# Editing an antibody Fv against ThiS

The target is thiamine biosynthesis protein ThiS from an Oceanospirillaceae bacterium.

Target sequence: MHIMLNAQPISTPDNVSLEAFLQQQSNLPDQFAIAVNQSFVAQSLYGATPLKNGDEIELLVPMQGG

Starting Fv, numbered sequentially along each chain: VH: EVQLVESGGGLVQPGGSLRLSCAASGFTFSNHDMHWVRQSPGKGLEWVARIDPSIGDTRYADSVKGRFTISADTSKNTAYLQMNSLRAEDTAIYYCSREKKLGPLSLDYWGQGTLVTVSS VL: DIQMTQSPILLSASVGDRVTITCRASQDNIRWVAWYQQRTNGSPRLLIYSASRLQSGVPSRFSGSRSGTDFTLTISSLQPEDEADYYCQQLSSYGGTFGAGTKVEIK

Modelled complex:
């Protein structure tokens, strides 16, 4: 299936969770927050968040700091 | 500085109960998942349980489900592990640890550990 | 669950040697692997997270890498204070799995 990550399409296996999808990505920033279809997902819930074809993931990076 | 201090370990008979505490300081407690990890001579390190203090979400290793309960009191900056129906194989040093805030998961700070011995 | 097969179990090396420890994950397409150091009578200390990222305050002689399902911790020049047990871990929101550990001894 295809997932949008910051508006870029990415091919991923079917039936993956948000956590599995994030673990497949090689270039994630050191800190980030995640929204799926404009709803924030707590880090503890990544593994309980199923993805479907066409889901829009926003990776939000806080200000680089200390 | 970040500190985690475990307490509540001791000697207990099989079938008995213990409650472990992990007192946290030096960080915003509710921002970090808290974990219990145990270490035994024959099995090394084994993850036990995790809690997200901000929403109360919990997870358990299959080996402890139904017997152990993780909880947190944000007003006391303390995580707890209630251990019931203890078995000899639960004998271990129990560590609490903090999950890194936002990003790839890892356990960035650990306490000194507290020993639990389950023996007849 | 993901199993982490760690090797070697025991490694004996001299000060200044390059040391390599490997963990193999039972599933592919994972990257959230951490490495921990535990000195005698000490608690685990995070060295590497996300396979290759150096934790703050950890000496730069420590590095991590991933090739497929193989994860490697490298100590570029072994120091006396590096005598310890080393563990890999895959951590997920459903729990975590540790390797069995590697004891590193100084000759």
């Amino acid at each position: 299936m295809h997932i949008m990550l910051n508006a870029q399409p990415i091919s991923t296996p079917d039936n993956v969770s948000l956590e599995a999808f994030l673990q497949q990505q090689s270039n994630l920033p050191d800190q980030f927050a995640i929204a799926v279809n404009q709803s924030f997902v707590a880090q503890s819930l990544y593994g309980a968040t199923p993805l479907k074809n066409g889901d829009e993931i926003e990776l939000l990076v806080p200000m680089q700091g200390g | 500085e970040v500190q985690l201090v475990e307490s509540g370990g001791g000697l207990v008979q099989p079938g008995g109960s213990l409650r472990l505490s992990c007192a946290a300081s030096g960080f915003t407690f509710s921002n970090h998942d808290m974990h219990w990890v145990r270490q035994s001579p024959g099995k090394g390190l084994e993850w036990v349980a995790r809690i997200d203090p901000s929403i109360g979400d919990t997870r358990y290793a299959d080996s402890v489900k139904g017997r152990f309960t993780i909880s947190a009191d944000t007003s006391k900056n303390t995580a707890y592990l209630q251990m019931n129906s203890l078995r000899a194989e639960d004998t271990a040093i129990y560590y609490c640890s903090r999950e890194k805030k936002l990003g790839p998961l890892s356990l960035d700070y650990w306490g000194q550990g507290t020993l639990v011995t389950v023996s007849s | 669950d993901i199993q982490m097969t760690q090797s070697p179990i025991l490694l004996s090396a001299s000060v200044g040697d390059r040391v390599t420890i490997t963990c193999r994950a039972s599933q592919d397409n994972i990257r959230w692997v951490a490495w921990y150091q535990q000195r005698t009578n000490g608690s685990p200390r995070l060295l590497i997270y996300s396979a290759s990222r150096l934790q703050s305050g950890v000496p730069s002689r420590f590095s991590g890498s991933r090739s497929g399902t193989d994860f490697t911790l490298t100590i570029s020049s072994l120091q006396p204070e590096d005598e310890a047990d080393y563990y890999c871990q895959q951590l997920s929101s459903y729990g975590g799995t540790f390797g069995a550990g590697t004891k590193v001894e100084i000759k």

All structures and binding outcomes here are computed predictions, and none has been measured.

## Variant 1

Do VH Lys100Leu and VL Asn29Leu make the association with the target less stable?

Result: Yes, it is predicted to be less stable. In CDR-H3, VH Leu100 keeps the hydrogen bond to target Gln43, which comes from the backbone. In CDR-L1, VL Asn29 rests against target Gln24, whereas leucine only grazes Gln23. VL Tyr49 also loses its packing against target Asp30, so reduced contact may explain the decline. The starting design remains the reference, the best so far and the base for each new variant.

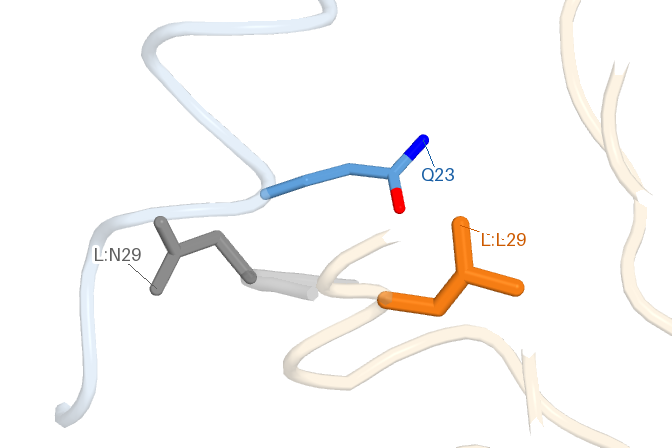
VL Asn29Leu near target Gln23, with the old binder laid onto the new pose, the old side chain gray, the new one orange and the target blue. Throughout, dashed lines are the polar contacts of just the one model drawn; the text follows the consensus of the predictions, so the two can differ.

## Variant 2

Do VH Gly103Leu and VL Arg31Tyr improve affinity?

Result: No, predicted affinity drops sharply. In the reference, the VH Gly103 backbone hydrogen-bonds to target Gln43, while VL Arg31 bonds to target Gln23 and Gln24 and lies against Gln23, Gln25 and Ser26. The variant has no reliable pose, but leucine may crowd CDR-H3, and a rigid tyrosine ring may not follow arginine's flexible path.

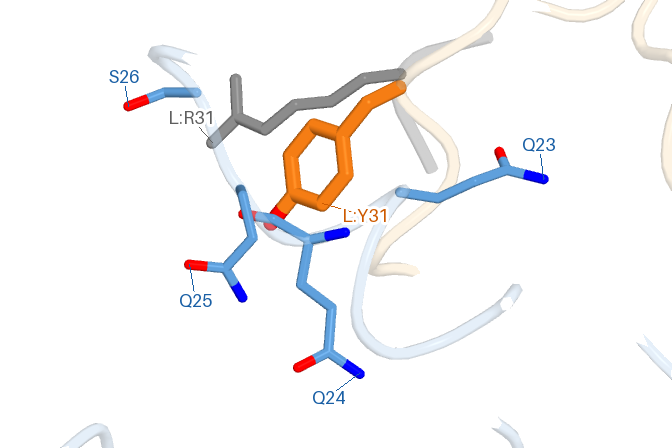
VL Arg31Tyr laid onto the reference pose, beside target Gln23, Gln24, Gln25 and Ser26.

## Variant 3

How is binding affected by VH Asp52Tyr and VL Asn29Leu?

Result: Negatively, in the prediction. VH Asp52 in CDR-H2 sits against target Ser44 and hydrogen-bonds to it, and VL Asn29 touches target Gln24. A bulky ring may fit poorly where a short carboxylate meets serine, though the new contacts are uncertain and either edit could be responsible.

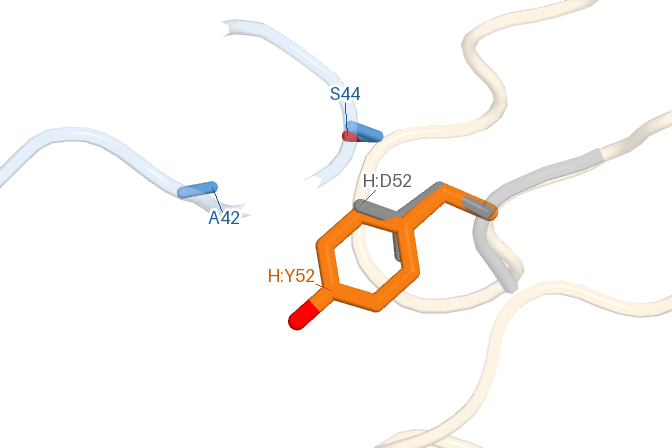
VH Asp52Tyr beside target Ala42 and Ser44.

## Variant 4

Does VL Ile30Gln make the association less stable?

Result: Yes, computed stability falls. VL Ile30 only brushes target Gln23, and the variant cannot be placed confidently, so contacts do not explain the loss. Isoleucine may help support CDR-L1 in a way that polar glutamine cannot.

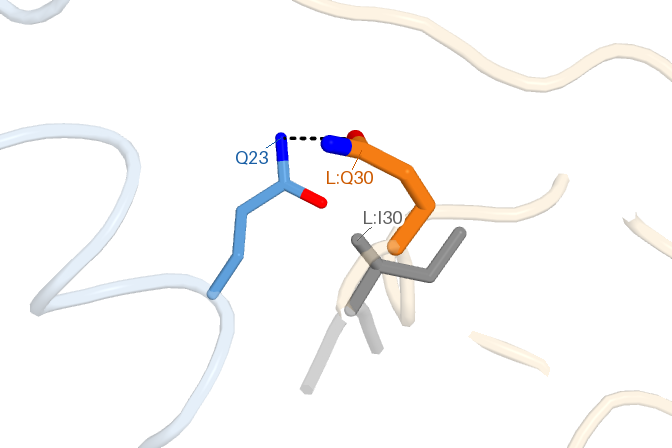
VL Ile30Gln near target Gln23.

## Variant 5

Does affinity improve with VH Arg59Met, VH Gly103Phe and VL Ser92Tyr?

Result: No, it is predicted to fall steeply. In the reference, VH Arg59 and VL Ser92 make only glancing contact with target Ala48 and Glu19, respectively, while VH Gly103 bonds to target Gln43. No dependable pose emerges. A second large loss with bulk at VH 103 suggests limited room, although neither variant isolates that edit.

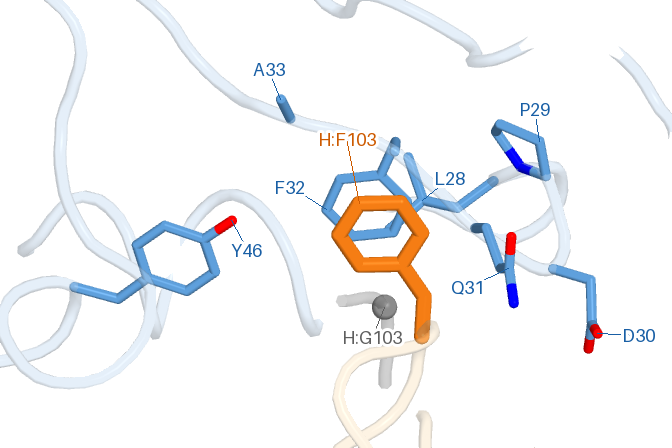
VH Gly103Phe laid onto the reference pose, with target Leu28 through Ala33 and Tyr46.

## Variant 6

What do VH Asp52Ser and VL Arg53Asn do to binding?

Result: They weaken modelled binding. VH Ser52 still hydrogen-bonds to target Ser44 but loses the packing. In CDR-L2, VL Arg53 reaches the backbone of target Leu28 and Pro29 and forms a salt bridge with Asp30. Shorter, neutral asparagine manages only a hydrogen bond to Asp30.

Elsewhere, VH Gly103 trades its bond to target Gln43 for one to Phe32, VH Leu102 meets target Gln31, and VL Trp32 loses its packing against target Glu19. The gains apparently do not cover the losses.

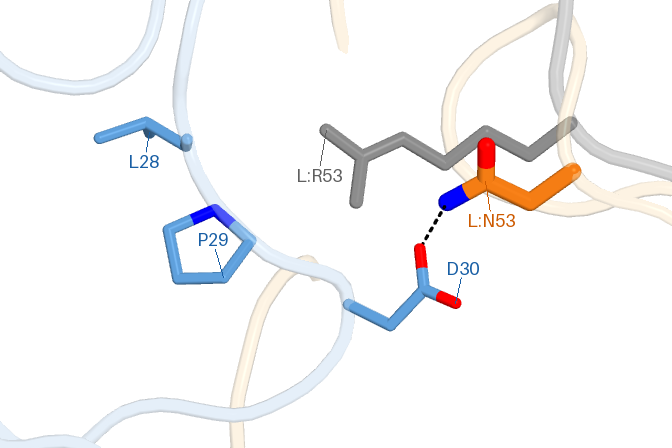
VL Arg53Asn beside target Leu28, Pro29 and Asp30.

## Variant 7

Do VL Asn29Trp, Arg53Tyr and Ser93Ala destabilize the association?

Result: Yes, it is expected to be less stable. VL Ser93 in CDR-L3 hydrogen-bonds to target Glu19 and the Gly47 backbone, and alanine lacks its hydroxyl. VL Tyr53 cannot form a salt bridge with target Asp30, and VL Trp29 replaces a small amide beside target Gln24. Any of these could matter, as the new pose is uncertain.

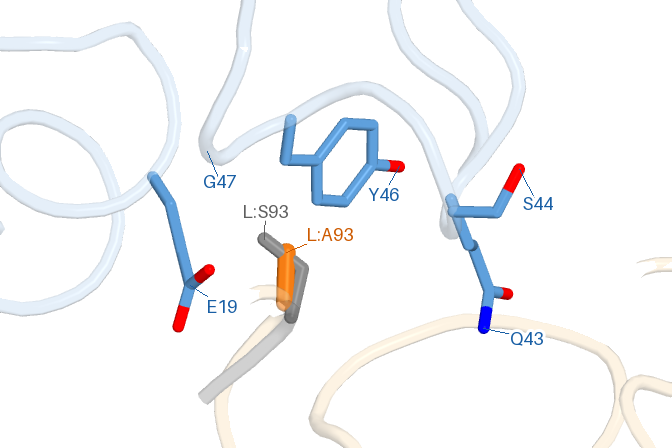
VL Ser93Ala with target Glu19, Gln43, Ser44, Tyr46 and Gly47.

## Variant 8

Does VH Leu102Gly improve affinity?

Result: Yes, predicted affinity improves. VH Leu102 holds target Gln43 through its backbone, and glycine keeps that bond. VL Asn29 gains a backbone hydrogen bond to target Gln24, and VL Tyr94 gains a bond to the backbone of target Ala48. Removing a little-used side chain may let the Fv settle better in this setting. This variant becomes the reference.

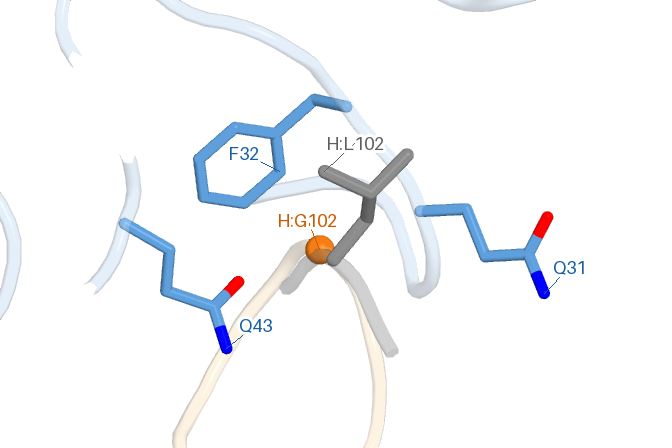
VH Leu102Gly with target Gln31, Phe32 and Gln43.

## Variant 9

How is binding affected by VH Pro104Ala and Leu105Pro?

Result: Positively, according to the prediction. VH Pro104 skims target Pro29, Asp30 and Phe32, while alanine makes no lasting contact. VH Leu105 rests against target Gln43, which proline hardly reaches. VH Lys100 loses its bond to target Gln43, and VL Arg53 exchanges its salt bridge with target Asp30 for packing.

These contacts do not explain the gain, though shifting the rigid proline may favor a useful CDR-H3 shape. Both edits enter the reference.

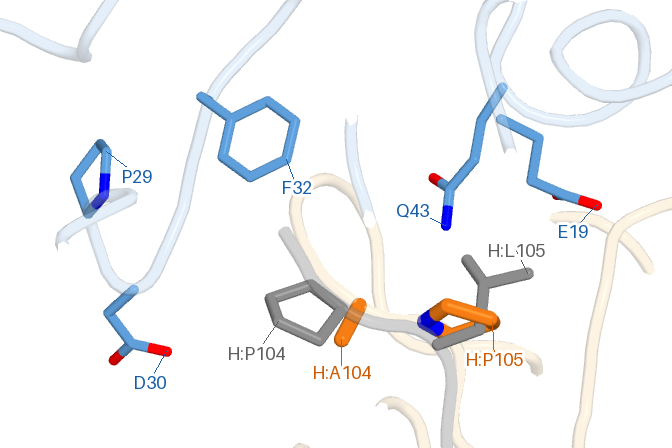
VH Pro104Ala and Leu105Pro with target Glu19, Pro29, Asp30, Phe32 and Gln43.

## Variant 10

Is the association less stable with VH Lys101Arg, VL Ile30Leu and VL Arg53Lys?

Result: Yes, it is predicted to be far less stable. VH Arg101 and VL Leu30 stay as peripheral as the residues they replace. VL Lys53 packs against target Asp30 and forms a salt bridge with it, but lacks arginine's bond to the target Leu28 backbone. That loss or altered loop packing may contribute, yet the contacts hardly account for so large a drop.

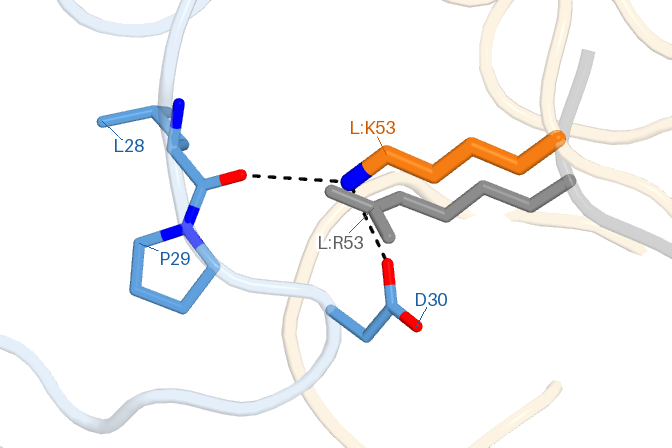
VL Arg53Lys beside target Leu28, Pro29 and Asp30.

## Variant 11

Does VH Lys100Tyr raise affinity?

Result: No, computed affinity drops greatly. VH Lys100 only grazes target Gln43, whereas tyrosine hydrogen-bonds to target Gln31 and the Asp30 backbone. VH Gly102 gains a backbone bond with target Phe32, and VL Arg53 recovers its salt bridge. These added contacts leave the loss unexplained; removing a charge or accommodating the ring may carry a greater cost.

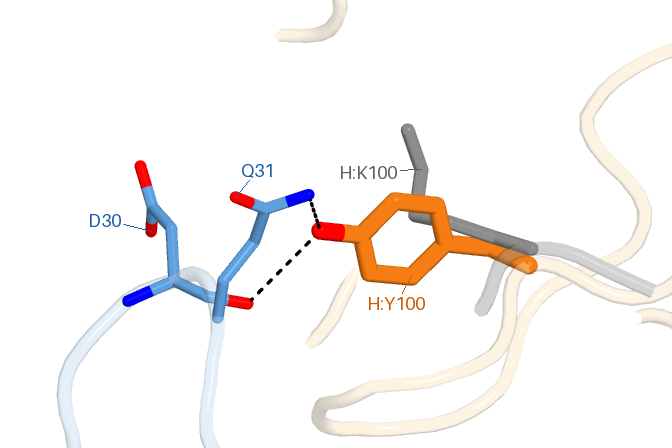
VH Lys100Tyr beside target Asp30 and Gln31.

## Variant 12

How does binding respond to VH Asp108Glu and VL Asn29Thr?

Result: Predicted binding hardly changes. Neither acid at VH 108 makes steady contact with the target. VL Asn29 now only brushes target Gln23, and threonine makes a backbone hydrogen bond to target Gln24 without evident benefit. The reference is unchanged.

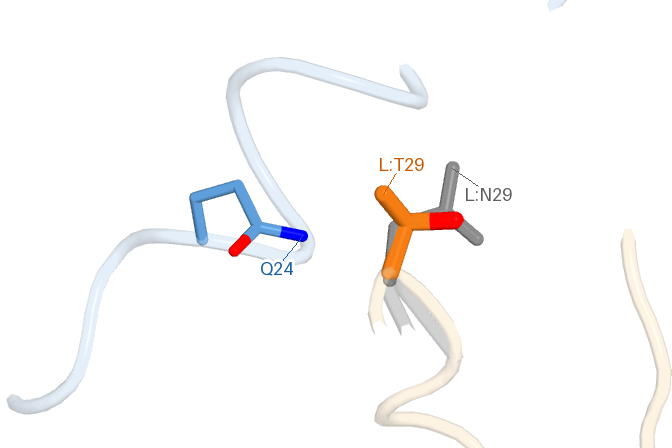
VL Asn29Thr beside target Gln24.

## Variant 13

Do VL Asn29Asp and Arg31Gln make the association less stable?

Result: Yes, modelled stability falls markedly. In the reference, VL Arg31 lies against target Gln23 and bonds to it through its backbone, while VL Asn29 is peripheral. The variant's pose is unreliable. Both edits make CDR-L1 more negative, which may suit the target helix carrying Glu19 poorly.

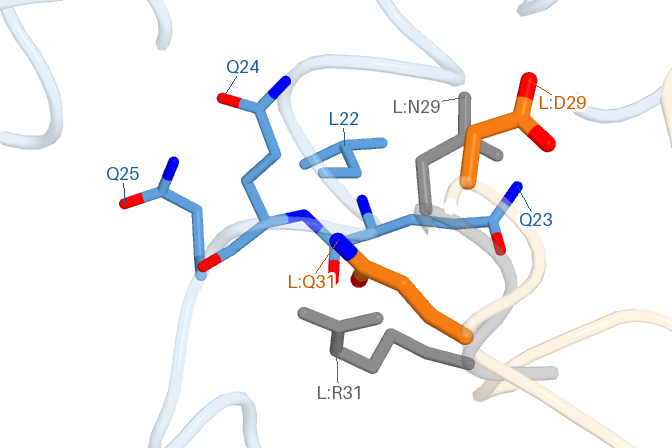
VL Asn29Asp and Arg31Gln laid onto the reference pose, with target Leu22 through Gln25.

## Variant 14

Do VH Lys101Phe, Gly102Leu and Ala104Pro improve affinity?

Result: No, predicted affinity holds about steady. VH Phe101 stays marginal, but VH Leu102 adds packing against target Phe32 and Pro62, and VH Pro104 also meets Phe32. VL Arg31 and Arg53 gain polar contacts, while VH Glu99 loses its hydrogen bond to target Gln43. Gains and losses may cancel, and glycine's advantage at VH 102 may depend on its neighbors. None of these edits is kept.

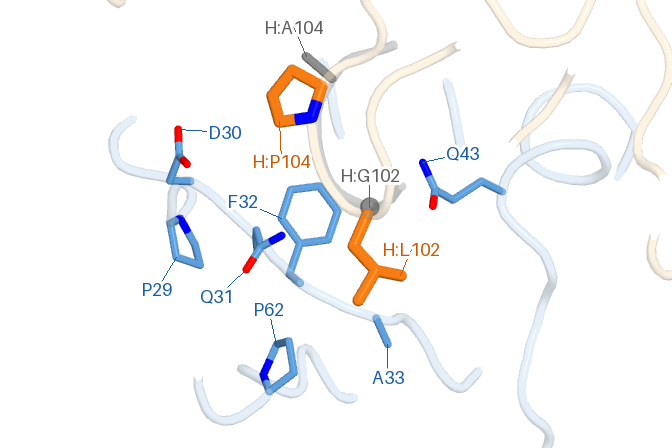
VH Gly102Leu and Ala104Pro with target Pro29 through Ala33, Gln43 and Pro62.

## Variant 15

How is binding affected by VH Ile55Tyr and VL Trp32His?

Result: Predicted binding is much weaker. In the reference, VH Ile55 makes a nonpolar contact with target Leu45, and VL Trp32 spreads across target Glu19, Leu22 and Gln23. Histidine offers less surface, and tyrosine may crowd target Leu45. Without a trustworthy pose or separate edits, the cause remains open.

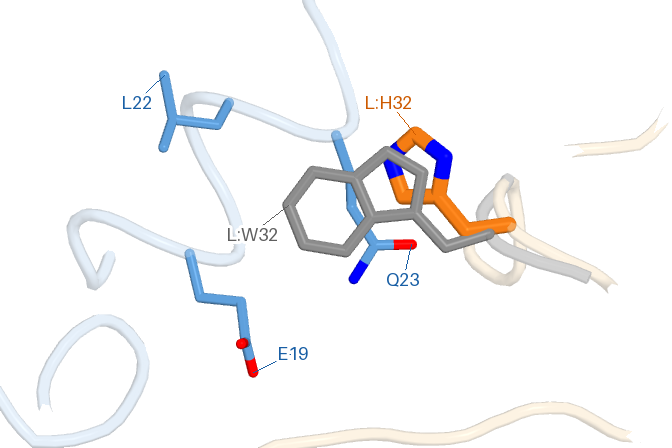
VL Trp32His laid onto the reference pose, with target Glu19, Leu22 and Gln23.

## Variant 16

Do VH Ala104Met, VL Ser93Thr and VL Gly95Ser destabilize the association?

Result: No, it is predicted to become more stable. Unlike alanine, the long, flexible VH Met104 packs against target Asp30 and Phe32. VL Thr93 retains a hydroxyl and the bonds to target Glu19 and Gly47, while its packing moves from target Ser44 to Gly47. VL 95 has no steady contact before or after.

VH Gly102 switches its backbone bond from target Gln43 to Phe32, and VL Arg53 trades packing for a salt bridge with target Asp30. VL Tyr94 loses its bond to target Gly47 but settles against Ala48. Better packing plausibly helps, though no edit can be credited alone. All three enter the reference.

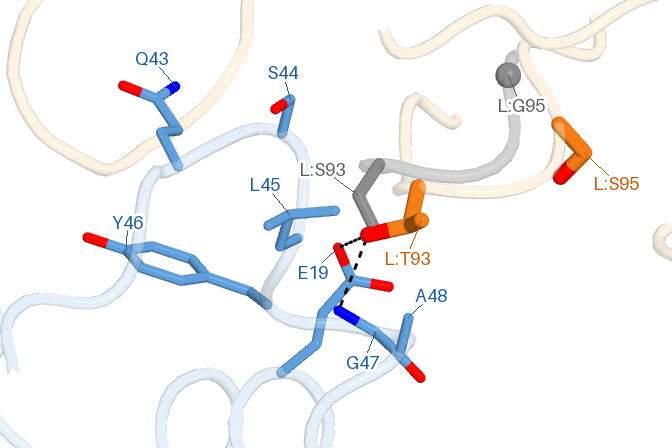
VL Ser93Thr and Gly95Ser with target Glu19 and Gln43 through Ala48.

## Variant 17

Does affinity improve with VH Asp52Gly and Asp57Gly?

Result: No, expected affinity falls sharply. VH Gly52 loses aspartate's hydrogen bond and packing with target Ser44, and VH Gly57 loses the contact with target Leu45. VH Asp33 now rests against target Ser44, apparently without compensating. Two glycines may also loosen CDR-H2. The reference stays.

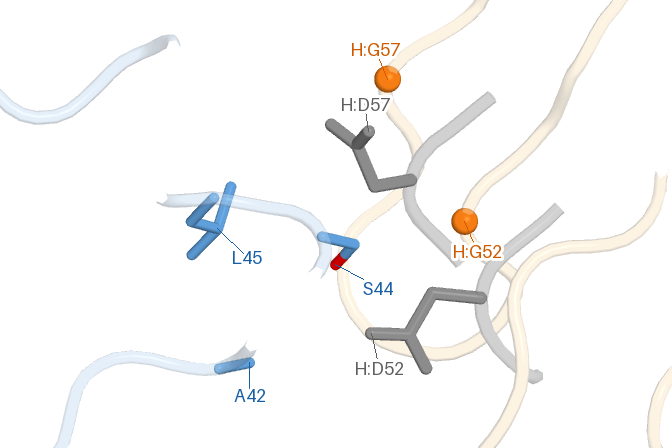
VH Asp52Gly and Asp57Gly with target Ala42, Ser44 and Leu45.

## The final design and what ThiS favors

Variant 16 is the best overall, with a confidently modelled interface and far better predicted binding than the start. It carries VH Leu102Gly, Pro104Met and Leu105Pro, plus VL Ser93Thr and Gly95Ser.

Final sequences: VH: EVQLVESGGGLVQPGGSLRLSCAASGFTFSNHDMHWVRQSPGKGLEWVARIDPSIGDTRYADSVKGRFTISADTSKNTAYLQMNSLRAEDTAIYYCSREKKGGMPSLDYWGQGTLVTVSS VL: DIQMTQSPILLSASVGDRVTITCRASQDNIRWVAWYQQRTNGSPRLLIYSASRLQSGVPSRFSGSRSGTDFTLTISSLQPEDEADYYCQQLSTYSGTFGAGTKVEIK

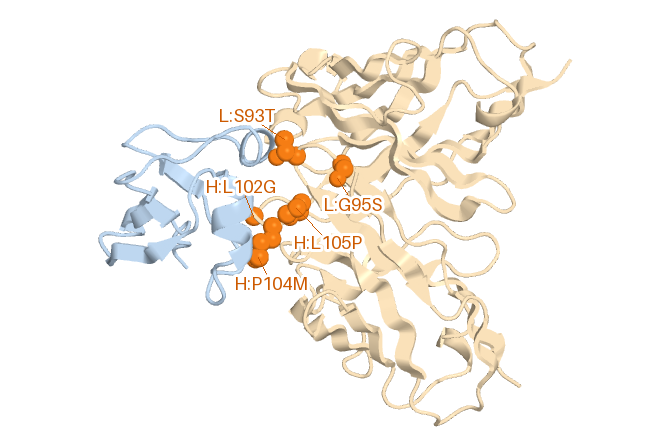
The final complex, with the target pale blue, the binder pale orange and side chains that differ from the start as orange spheres.

In VH, the predictions favor polar partners for target Gln43 and Ser44, supplied by Glu99 and Asp52. VH Arg50 also rests against target Ser44, and VH Ile55 and Asp57 cover target Leu45. The preferred CDR-H3 uses the backbones of VH Gly102 and Gly103 to bond with target Phe32 and Gln43, followed by a flexible nonpolar residue at 104 and proline at 105.

In VL, they favor long, positive Arg31 and broad, aromatic Trp32 against the target helix from Glu19 to Gln24, with a small polar residue at VL 29. VL Tyr49 and Arg53 hold target Asp30, the arginine also reaching the neighboring backbone. A small hydroxyl side chain at VL 93 suits target Glu19 and Gly47, while aromatic VL Tyr94 covers target Gly47 and Ala48.

Single edits argue against VH Tyr100 and VL Gln30. Combined edits argue, less directly, against bulk at VH 103, stripping the CDR-H2 aspartates, and replacing VL Arg31, Trp32 or Arg53. Neither conservative edits nor extra hydrogen bonds guarantee better predicted binding to this target.